# Editing an antibody Fv against the acetylase RimI

The target was ribosomal protein S18 acetylase RimI from Mucilaginibacter: MEFRFAEPNDLKALAAIRGTDDNSESYWFNRISGYYHGTHSPQLALTPRVIIIATDDFRVIGFVAGHLTRRYDFDGELQWIDTIPDYRGRGIATSLFQLLKNWFIEQGTKRICVNCASDNLVALNFYKKNGAVPLNEYWLAWEDIGQGL

The starting binder was an antibody Fv: VH: EVQLQESGPSLVKPSQTLSLTCSVTGDSITNRGWSWIRKFPGNKLEYMGYITFRGSTYYHPSLKSRISITRDTSKNQYYLQLNSVTTEDTATYYCARDPFDYWGQGTSVTVSS VL: DIVLTQSPATLSVTPGDSVSLSCRASQSGVLYYHWYQQKSHESPRLLIKYISQLASGIPSRFSGSGSGTDFTLSINSVETEDFGMYFCQQLYGGLLTFGGGTKLEIK

Co-folded model of the target and the binder:
Amino acid sequence: MEFRFAEPNDLKALAAIRGTDDNSESYWFNRISGYYHGTHSPQLALTPRVIIIATDDFRVIGFVAGHLTRRYDFDGELQWIDTIPDYRGRGIATSLFQLLKNWFIEQGTKRICVNCASDNLVALNFYKKNGAVPLNEYWLAWEDIGQGL
Amino acid sequence: EVQLQESGPSLVKPSQTLSLTCSVTGDSITNRGWSWIRKFPGNKLEYMGYITFRGSTYYHPSLKSRISITRDTSKNQYYLQLNSVTTEDTATYYCARDPFDYWGQGTSVTVSS
Amino acid sequence: DIVLTQSPATLSVTPGDSVSLSCRASQSGVLYYHWYQQKSHESPRLLIKYISQLASGIPSRFSGSGSGTDFTLSINSVETEDFGMYFCQQLYGGLLTFGGGTKLEIK
């Protein structure tokens, strides 16, 4: 199990993790490539941004993405975190999240937010287990990203 | 070109508060995180803490009871206060832009009676 | 708690030699290992970030490698301007830790 920063050649594999058919993979390739290259920005997103990937025998099996933000009182935002189904439940998302937390600390940030639909119980439980506190029906936050590492 | 410069007293008496200023040019302190690091006699570096681009702070746990980092965005400056100093706080103090790609020149501080 | 051990403490070499400086961590920082150079009367300068990435403006004779808890800074054909202190730095558990340094000096 290895971790590294994403490179342009990884972007198709990330889209395949998010997508479930040719149309959704094309959609995700465009979104992730735009995010990576800075040609598309989430609302109020700032630079820098990062994508960290997990690999097993050179196969991309998961990733996490985040960026600095001007969203209200937050310093950073977790954009995406995902793993391929066969590798879920092995702590890979937790490891990716810990690496993103370190990246936020290096950028000199403290308060981090994430958007999560209230009916996505798996993601909600993951974020809460990792120290996030609900703010409203759409958002959770880490008030001090350095705490609990 | 980003430049940082530390300023403040070179001599502080024990039990007093050490106060330092970092003046930043070539970047706005509202765009990045900004850190204080010190180097002790014997060349040991110690990370002290940072202030975020929004003004929130993080302090190394070993200093948390004595340290304060603040800023003045109108002057593009940020500050270190270290309370209740002892001779063990004698060091060269550096300011740096996160993630430590630009450093100030350093200012030498001696704590002595 | 978190300790970075650099060895040797001092390394005496002749210009033109190739050298390796060691950094060993008590806990793995995975990606978060960096190297800094500090020459006499200068501020620290970032050399290597994230194990092996050369920082902007750093000569290619510098390289970084390693995995787990064992990391190496290599200098291929040391030049006279390379003498000084070298520090490794880790981020682990939200804590930024520096190693004790290696002094590279002329033999």

The site comprised a target helix containing Leu99 to Gln107, the following loop from Gly108 to Lys110, a second loop from Arg70 to Asp75, and the strand from Phe3 to Phe5. VL faced the helix and strand, while VH faced the loops and the end of the helix. Residues are numbered sequentially along each chain, without an antibody numbering scheme.

All structures and binding effects described here were computed, and none is an experimental finding. Each design was made from the template, meaning the best design up to that point, and was compared with it.

## VH and the target loops

For VH Y50L + VL G94I, predicted binding was essentially unchanged relative to the template. VH Tyr50 had rested against target Gly108 and Thr109 and hydrogen-bonded to the Thr109 backbone, whereas leucine kept only the Gly108 contact. VL Ile94 reached target Ile105, Gly146 and Leu149, a surface that glycine had at most grazed. The loss and gain may have offset each other, or both may have mattered little. Neither edit was kept.

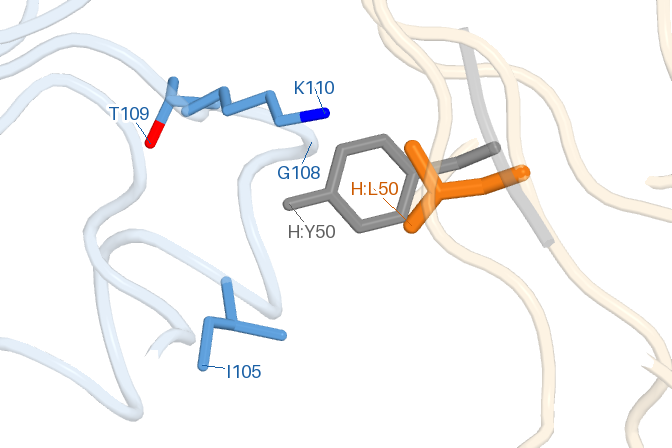
VH Y50L is shown beside target Ile105, Gly108, Thr109 and Lys110, with the old side chain in gray, the new one in orange and target residues in blue. Here and below, any dashes link polar atoms that lie close in one sampled model; the text follows the consensus of the predictions, so the two can differ.

Following VH R54W, predicted binding to the target was sharply reduced. VH Arg54 had formed a salt bridge with target Asp75 and hydrogen bonds to the backbone of target Thr69, Arg70, Tyr72 and Phe74. The tryptophan design could not be placed reliably, so its contacts were unknown. An indole has neither the charge nor the multiple hydrogen-bond donors of a guanidinium group, which probably made it a poor partner for this loop. Arginine was retained.

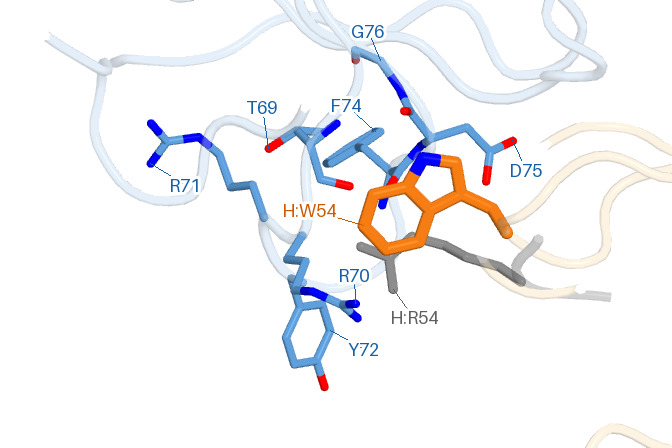
VH R54W is overlaid on the template's pose, next to the target stretch from Thr69 to Gly76.

With VH N31D + VH F100L, modelled binding improved. VH Asn31 had only brushed target Arg70, and the similarly sized but negatively charged aspartate formed a salt bridge with it. VH residue 100 had no stable target contact as either phenylalanine or leucine, and VL Leu91 lost its contact with target Ile105. The new charge pair was the most evident explanation, although neither edit was tested alone. Both entered the template.

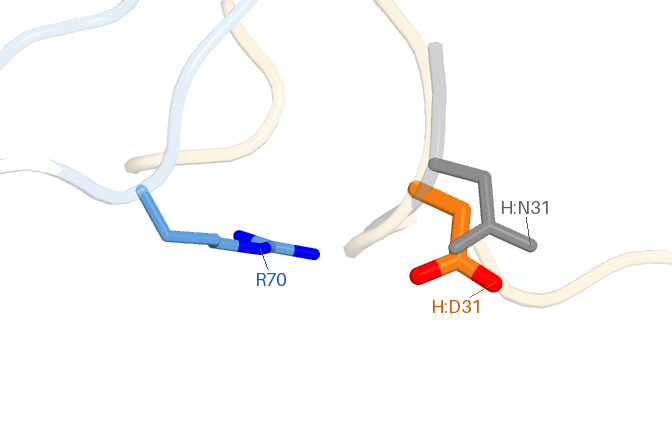
VH N31D is shown with target Arg70.

VH G33E was predicted to be a major setback. VH Gly33 had lain at the edge of contact with target Gln107 and Gly108, and no dependable pose emerged for the glutamate design. A long, charged side chain plausibly had no room so near the end of the helix. The template kept its glycine.

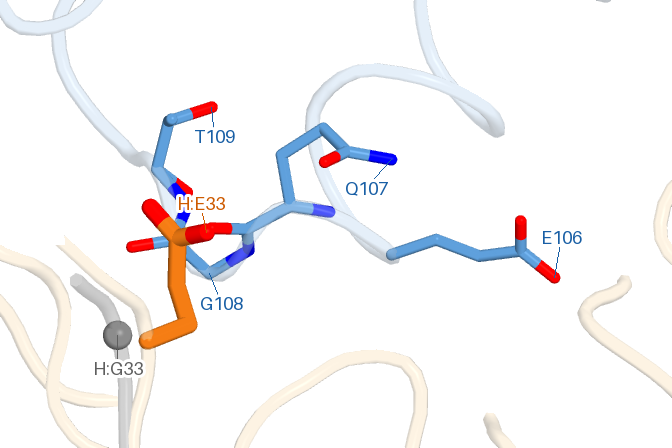
VH G33E is superimposed on the template's pose, with target Glu106, Gln107, Gly108 and Thr109.

## CDR-L1, CDR-H3 and the target helix

For VL Y32F, the prediction was stronger binding than in the template. VL Tyr32 had lain against target Leu99, Asn102, Trp103 and Glu106, with hydrogen bonds to the backbone of Leu99 and Trp103. Phenylalanine gave up those bonds but preserved the packing. VL Leu31 also gained contact with target Phe3, and VL Leu91 regained target Ile105. Because backbone groups in a helix are largely paired already, the hydroxyl may have cost more to bury than its bonds returned. The edit was carried forward.

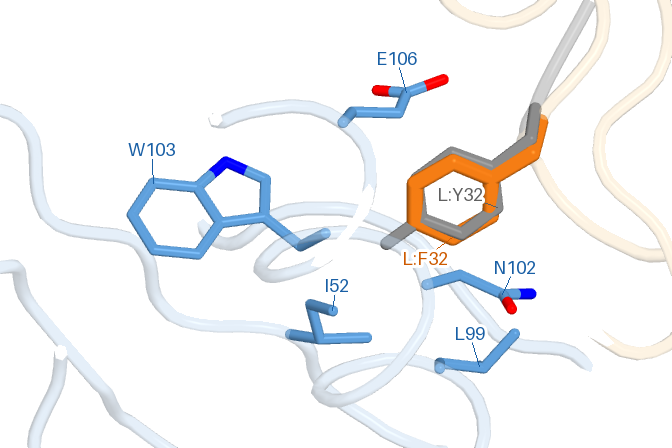
VL Y32F is shown among target Ile52, Leu99, Asn102, Trp103 and Glu106.

Following VH P99G, computed binding to the target was reduced. The packing of VH Pro99 against target Glu106 gave way to a hydrogen bond between the two backbones, and VH Asp98 lost contact with target Gly108. The new bond apparently did not make up for the proline ring, which both supplies a packing surface and restrains a loop. The edit was dropped.

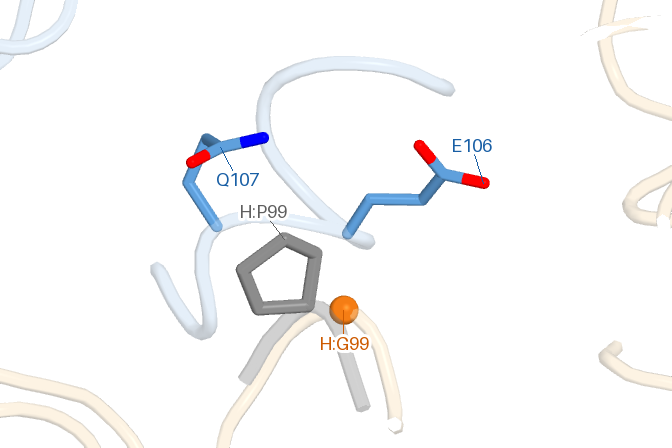
VH P99G is shown next to target Glu106 and Gln107.

With VH D98T + VL F32V, predicted binding weakened greatly. VH Asp98 had sat against target Gln107 and Gly108, which threonine only skimmed. VL Val32 kept target Glu106 but no longer reached Leu99, Asn102 or Trp103. Nearby contacts shifted, with VL Val30 leaving target Phe3 and Leu99 and VL Leu31 picking up Leu99. Loss of the aromatic ring was a plausible cause, but its effect could not be separated from that of the VH edit. Neither was adopted.

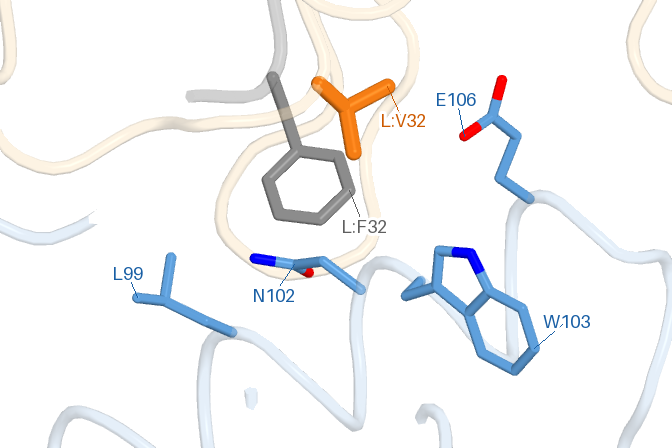
VL F32V is shown with target Leu99, Asn102, Trp103 and Glu106.

VL F32Q alone was likely a large setback, according to the prediction. Glutamine still met target Asn102 and Glu106 but lost the hydrophobic partners Leu99 and Trp103, and a new contact between VL Leu31 and target Leu99 did not compensate. This suggested that a flexible, polar side chain could not replace a broad ring on this face of the helix. Phenylalanine stayed.

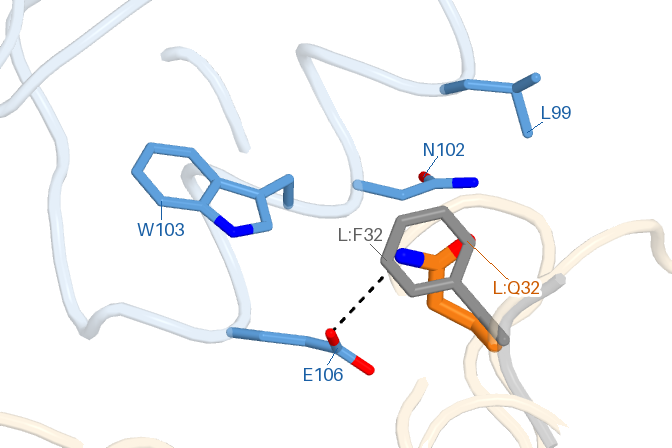
VL F32Q is shown against target Leu99, Asn102, Trp103 and Glu106.

## The loops and strand flanking the helix

For VH F53L, modelled binding was improved relative to the template. VH Phe53 had contacted target Leu46, Leu68 and Asp75 in the starting design, but only Asp75 in the current template. Leucine touched both Leu68 and Asp75. Around it, VH Thr52 gained a hydrogen bond to target Asp75, VH Arg32 met target Pro48, and the VH Gly33 backbone bonded to that of target Gln107. The smaller hydrophobic side chain may have let both VH loops settle more closely. This design became the template.

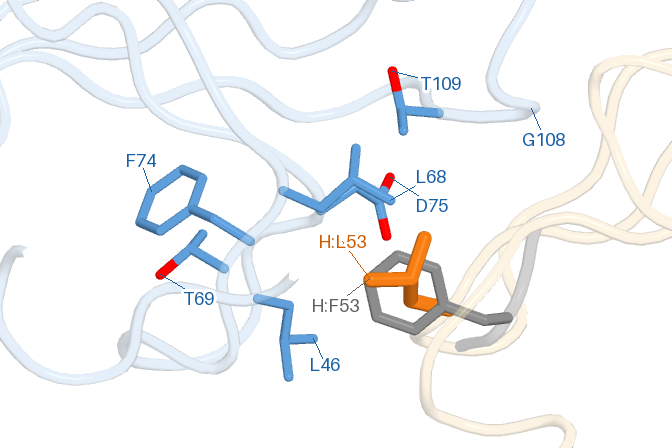
VH F53L is shown with surrounding target residues, including Leu46, Leu68, Phe74, Asp75 and Thr109.

Following VH D98S, predicted binding to the target was about the same. Serine maintained the contact with target Gln107 and lost the one with Gly108. The negative charge of VH Asp98 therefore seemed dispensable, but the edit offered no advantage and was not kept.

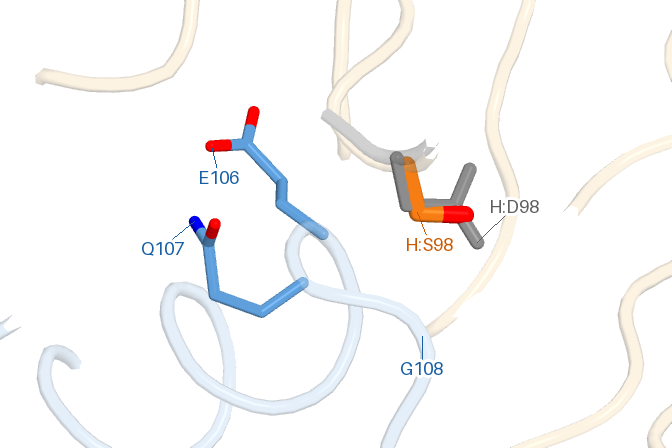
VH D98S is shown beside target Glu106, Gln107 and Gly108.

With VL L31A, computed binding fell steeply. VL Leu31 had covered target Arg4 and Phe5, whereas alanine left that strand and made only glancing contact with target Leu99 and Asn102. VL Phe32 traded target Asn102 for Phe5 and Ile52, while VH Leu53 and Ser56 lost target Asp75 and Lys110, respectively. Changes in both chains suggested that the leucine helped set the position of the whole Fv. It was retained.

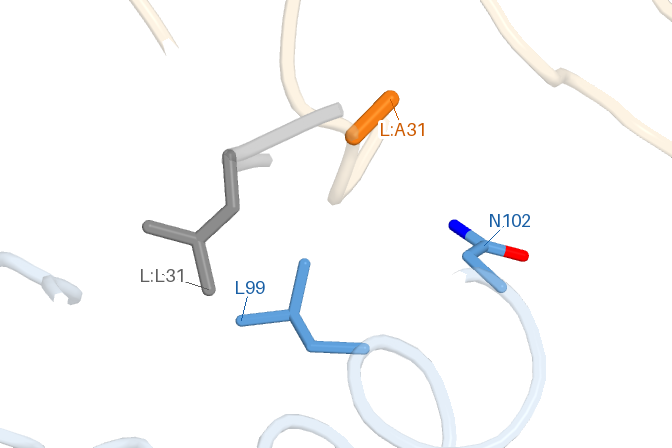
VL L31A is shown near target Leu99 and Asn102, with the template binder overlaid on the new pose.

VH Y50S was predicted to be a wash. Serine made no lasting target contact, forfeiting the tyrosine's packing on target Gly108 and Thr109 and its bond to the Thr109 backbone. However, VH Tyr58 formed a hydrogen bond to that same backbone. This replacement may explain why the ring could be removed at little cost. The template was left as it was.

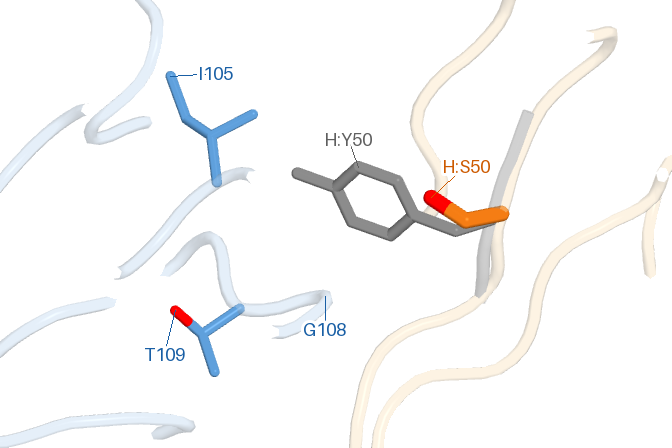
VH Y50S is shown with target Ile105, Gly108 and Thr109.

## The helix face and its C-terminal end

For VL F32W, predicted binding was roughly level with that of the template. Tryptophan preserved the packing against target Leu99, Asn102 and Trp103, added Phe5, and exchanged packing on Glu106 for a hydrogen bond. Elsewhere, VH Arg54 lost its bond to the target Phe74 backbone. The site appeared to accept a larger, mostly nonpolar aromatic group without rewarding it, and phenylalanine remained.

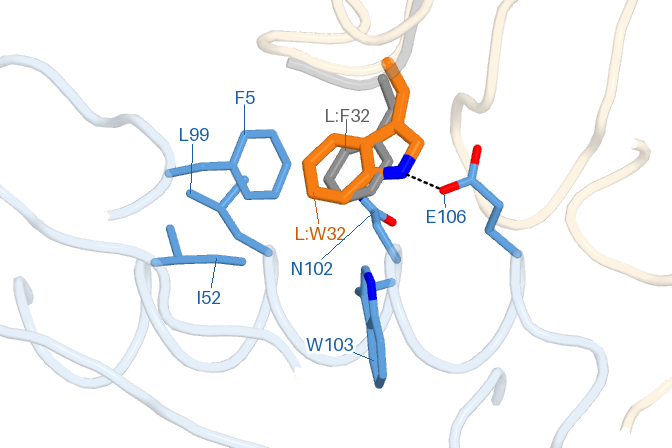
VL F32W is shown among target Phe5, Ile52, Leu99, Asn102, Trp103 and Glu106.

Following VH P99E, modelled binding to the target was severely reduced. In this template VH Pro99 touched both target Glu106 and Gln107, but glutamate held only Gln107. VH Arg32 also lost target Pro48, and VH Leu53 lost target Leu68. As with glycine, removing the ring probably loosened the loop, and a negative charge near target Glu106 may have added to the penalty. The edit was discarded.

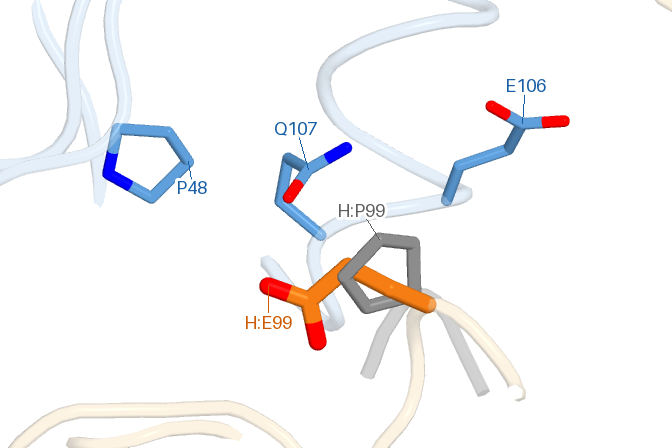
VH P99E is shown with target Pro48, Glu106 and Gln107.

With VL F32H + VL Q53V, predicted binding weakened substantially. Histidine hydrogen-bonded to target Glu106 and the Leu99 backbone but no longer packed against Leu99. VL Gln53 had scarcely reached target Phe5, and valine made no consistent contact. VH Arg54 lost its bond to target Phe74, and VH Ser56 its contact with target Lys110. The result fitted a preference for a nonpolar ring at VL position 32, although the second edit may have contributed. Both were set aside.

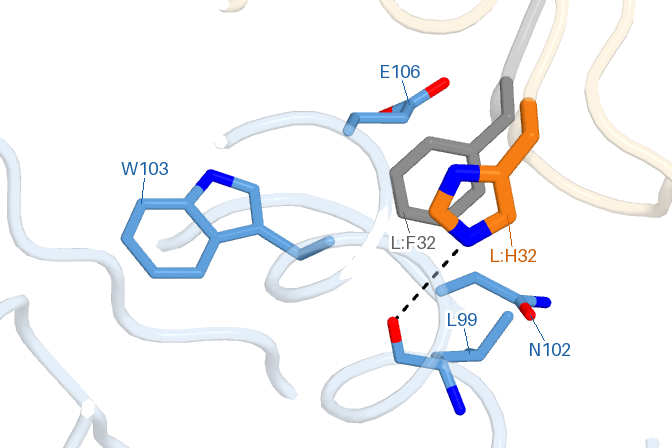
VL F32H is shown beside target Leu99, Asn102, Trp103 and Glu106.

VH Y50W + VH T57S was computed to be a setback. Tryptophan lay against target Ile105 and Gly108 and bonded to the backbone of Gly108 instead of Thr109. VH Ser57 lacked the hydrogen bond that the threonine's backbone had made to target Lys110, and VH Ser56 lost that residue too. VH Arg54 also came close to target Arg70, another positive charge. The bulkier ring may have displaced CDR-H2, but the effects of the two edits were not separated. Neither was kept.

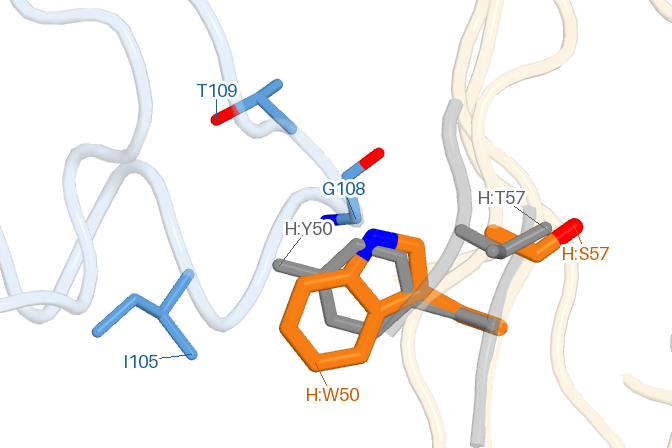
VH Y50W + VH T57S is shown with target Ile105, Gly108 and Thr109.

## The interface as a whole

The best design carried VH N31D + VH F53L + VH F100L + VL Y32F: VH: EVQLQESGPSLVKPSQTLSLTCSVTGDSITDRGWSWIRKFPGNKLEYMGYITLRGSTYYHPSLKSRISITRDTSKNQYYLQLNSVTTEDTATYYCARDPLDYWGQGTSVTVSS VL: DIVLTQSPATLSVTPGDSVSLSCRASQSGVLFYHWYQQKSHESPRLLIKYISQLASGIPSRFSGSGSGTDFTLSINSVETEDFGMYFCQQLYGGLLTFGGGTKLEIK

It was predicted to bind far better than the starting Fv, and its interface was modelled with confidence.

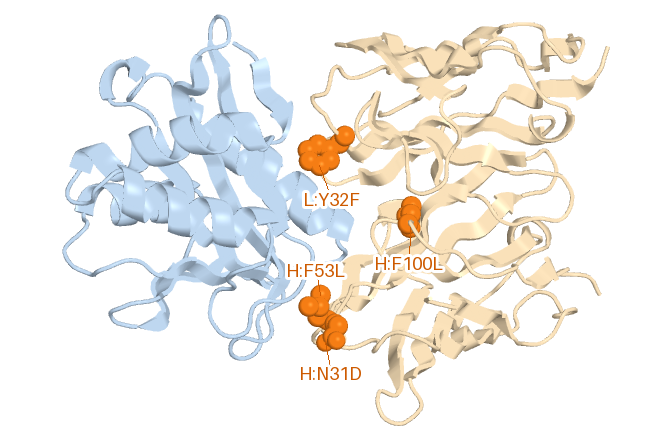
The whole final complex is shown with the target in pale blue, the binder in pale orange and the side chains that differ from the start as orange spheres.

Along the target helix and strand, the predictions favored hydrophobic bulk. VL position 32 did best with phenylalanine or tryptophan against target Leu99 and Trp103, and VL position 31 with leucine against target Arg4 and Phe5. VL His34 and Tyr50 supplied hydrogen bonds to target Glu106 but were never varied. At the end of the helix, the predictions favored a rigid proline at VH 99 and glycine at VH 33.

At the target loop from Arg70 to Asp75, they favored arginine at VH 54 to bond with the backbone, and leucine over phenylalanine at VH 53. Aspartate at VH 31, opposite target Arg70, was also favored, though it was tested only together with VH F100L. VH positions 50 and 98 were more permissive, each accepting serine.

The predictions argued against shortening VL Leu31, placing small or polar side chains at VL 32, exchanging VH Arg54 for tryptophan, removing the VH Pro99 ring, or introducing glutamate at VH 33 or 99. On the helix, added hydrogen bonds did not make up for lost packing.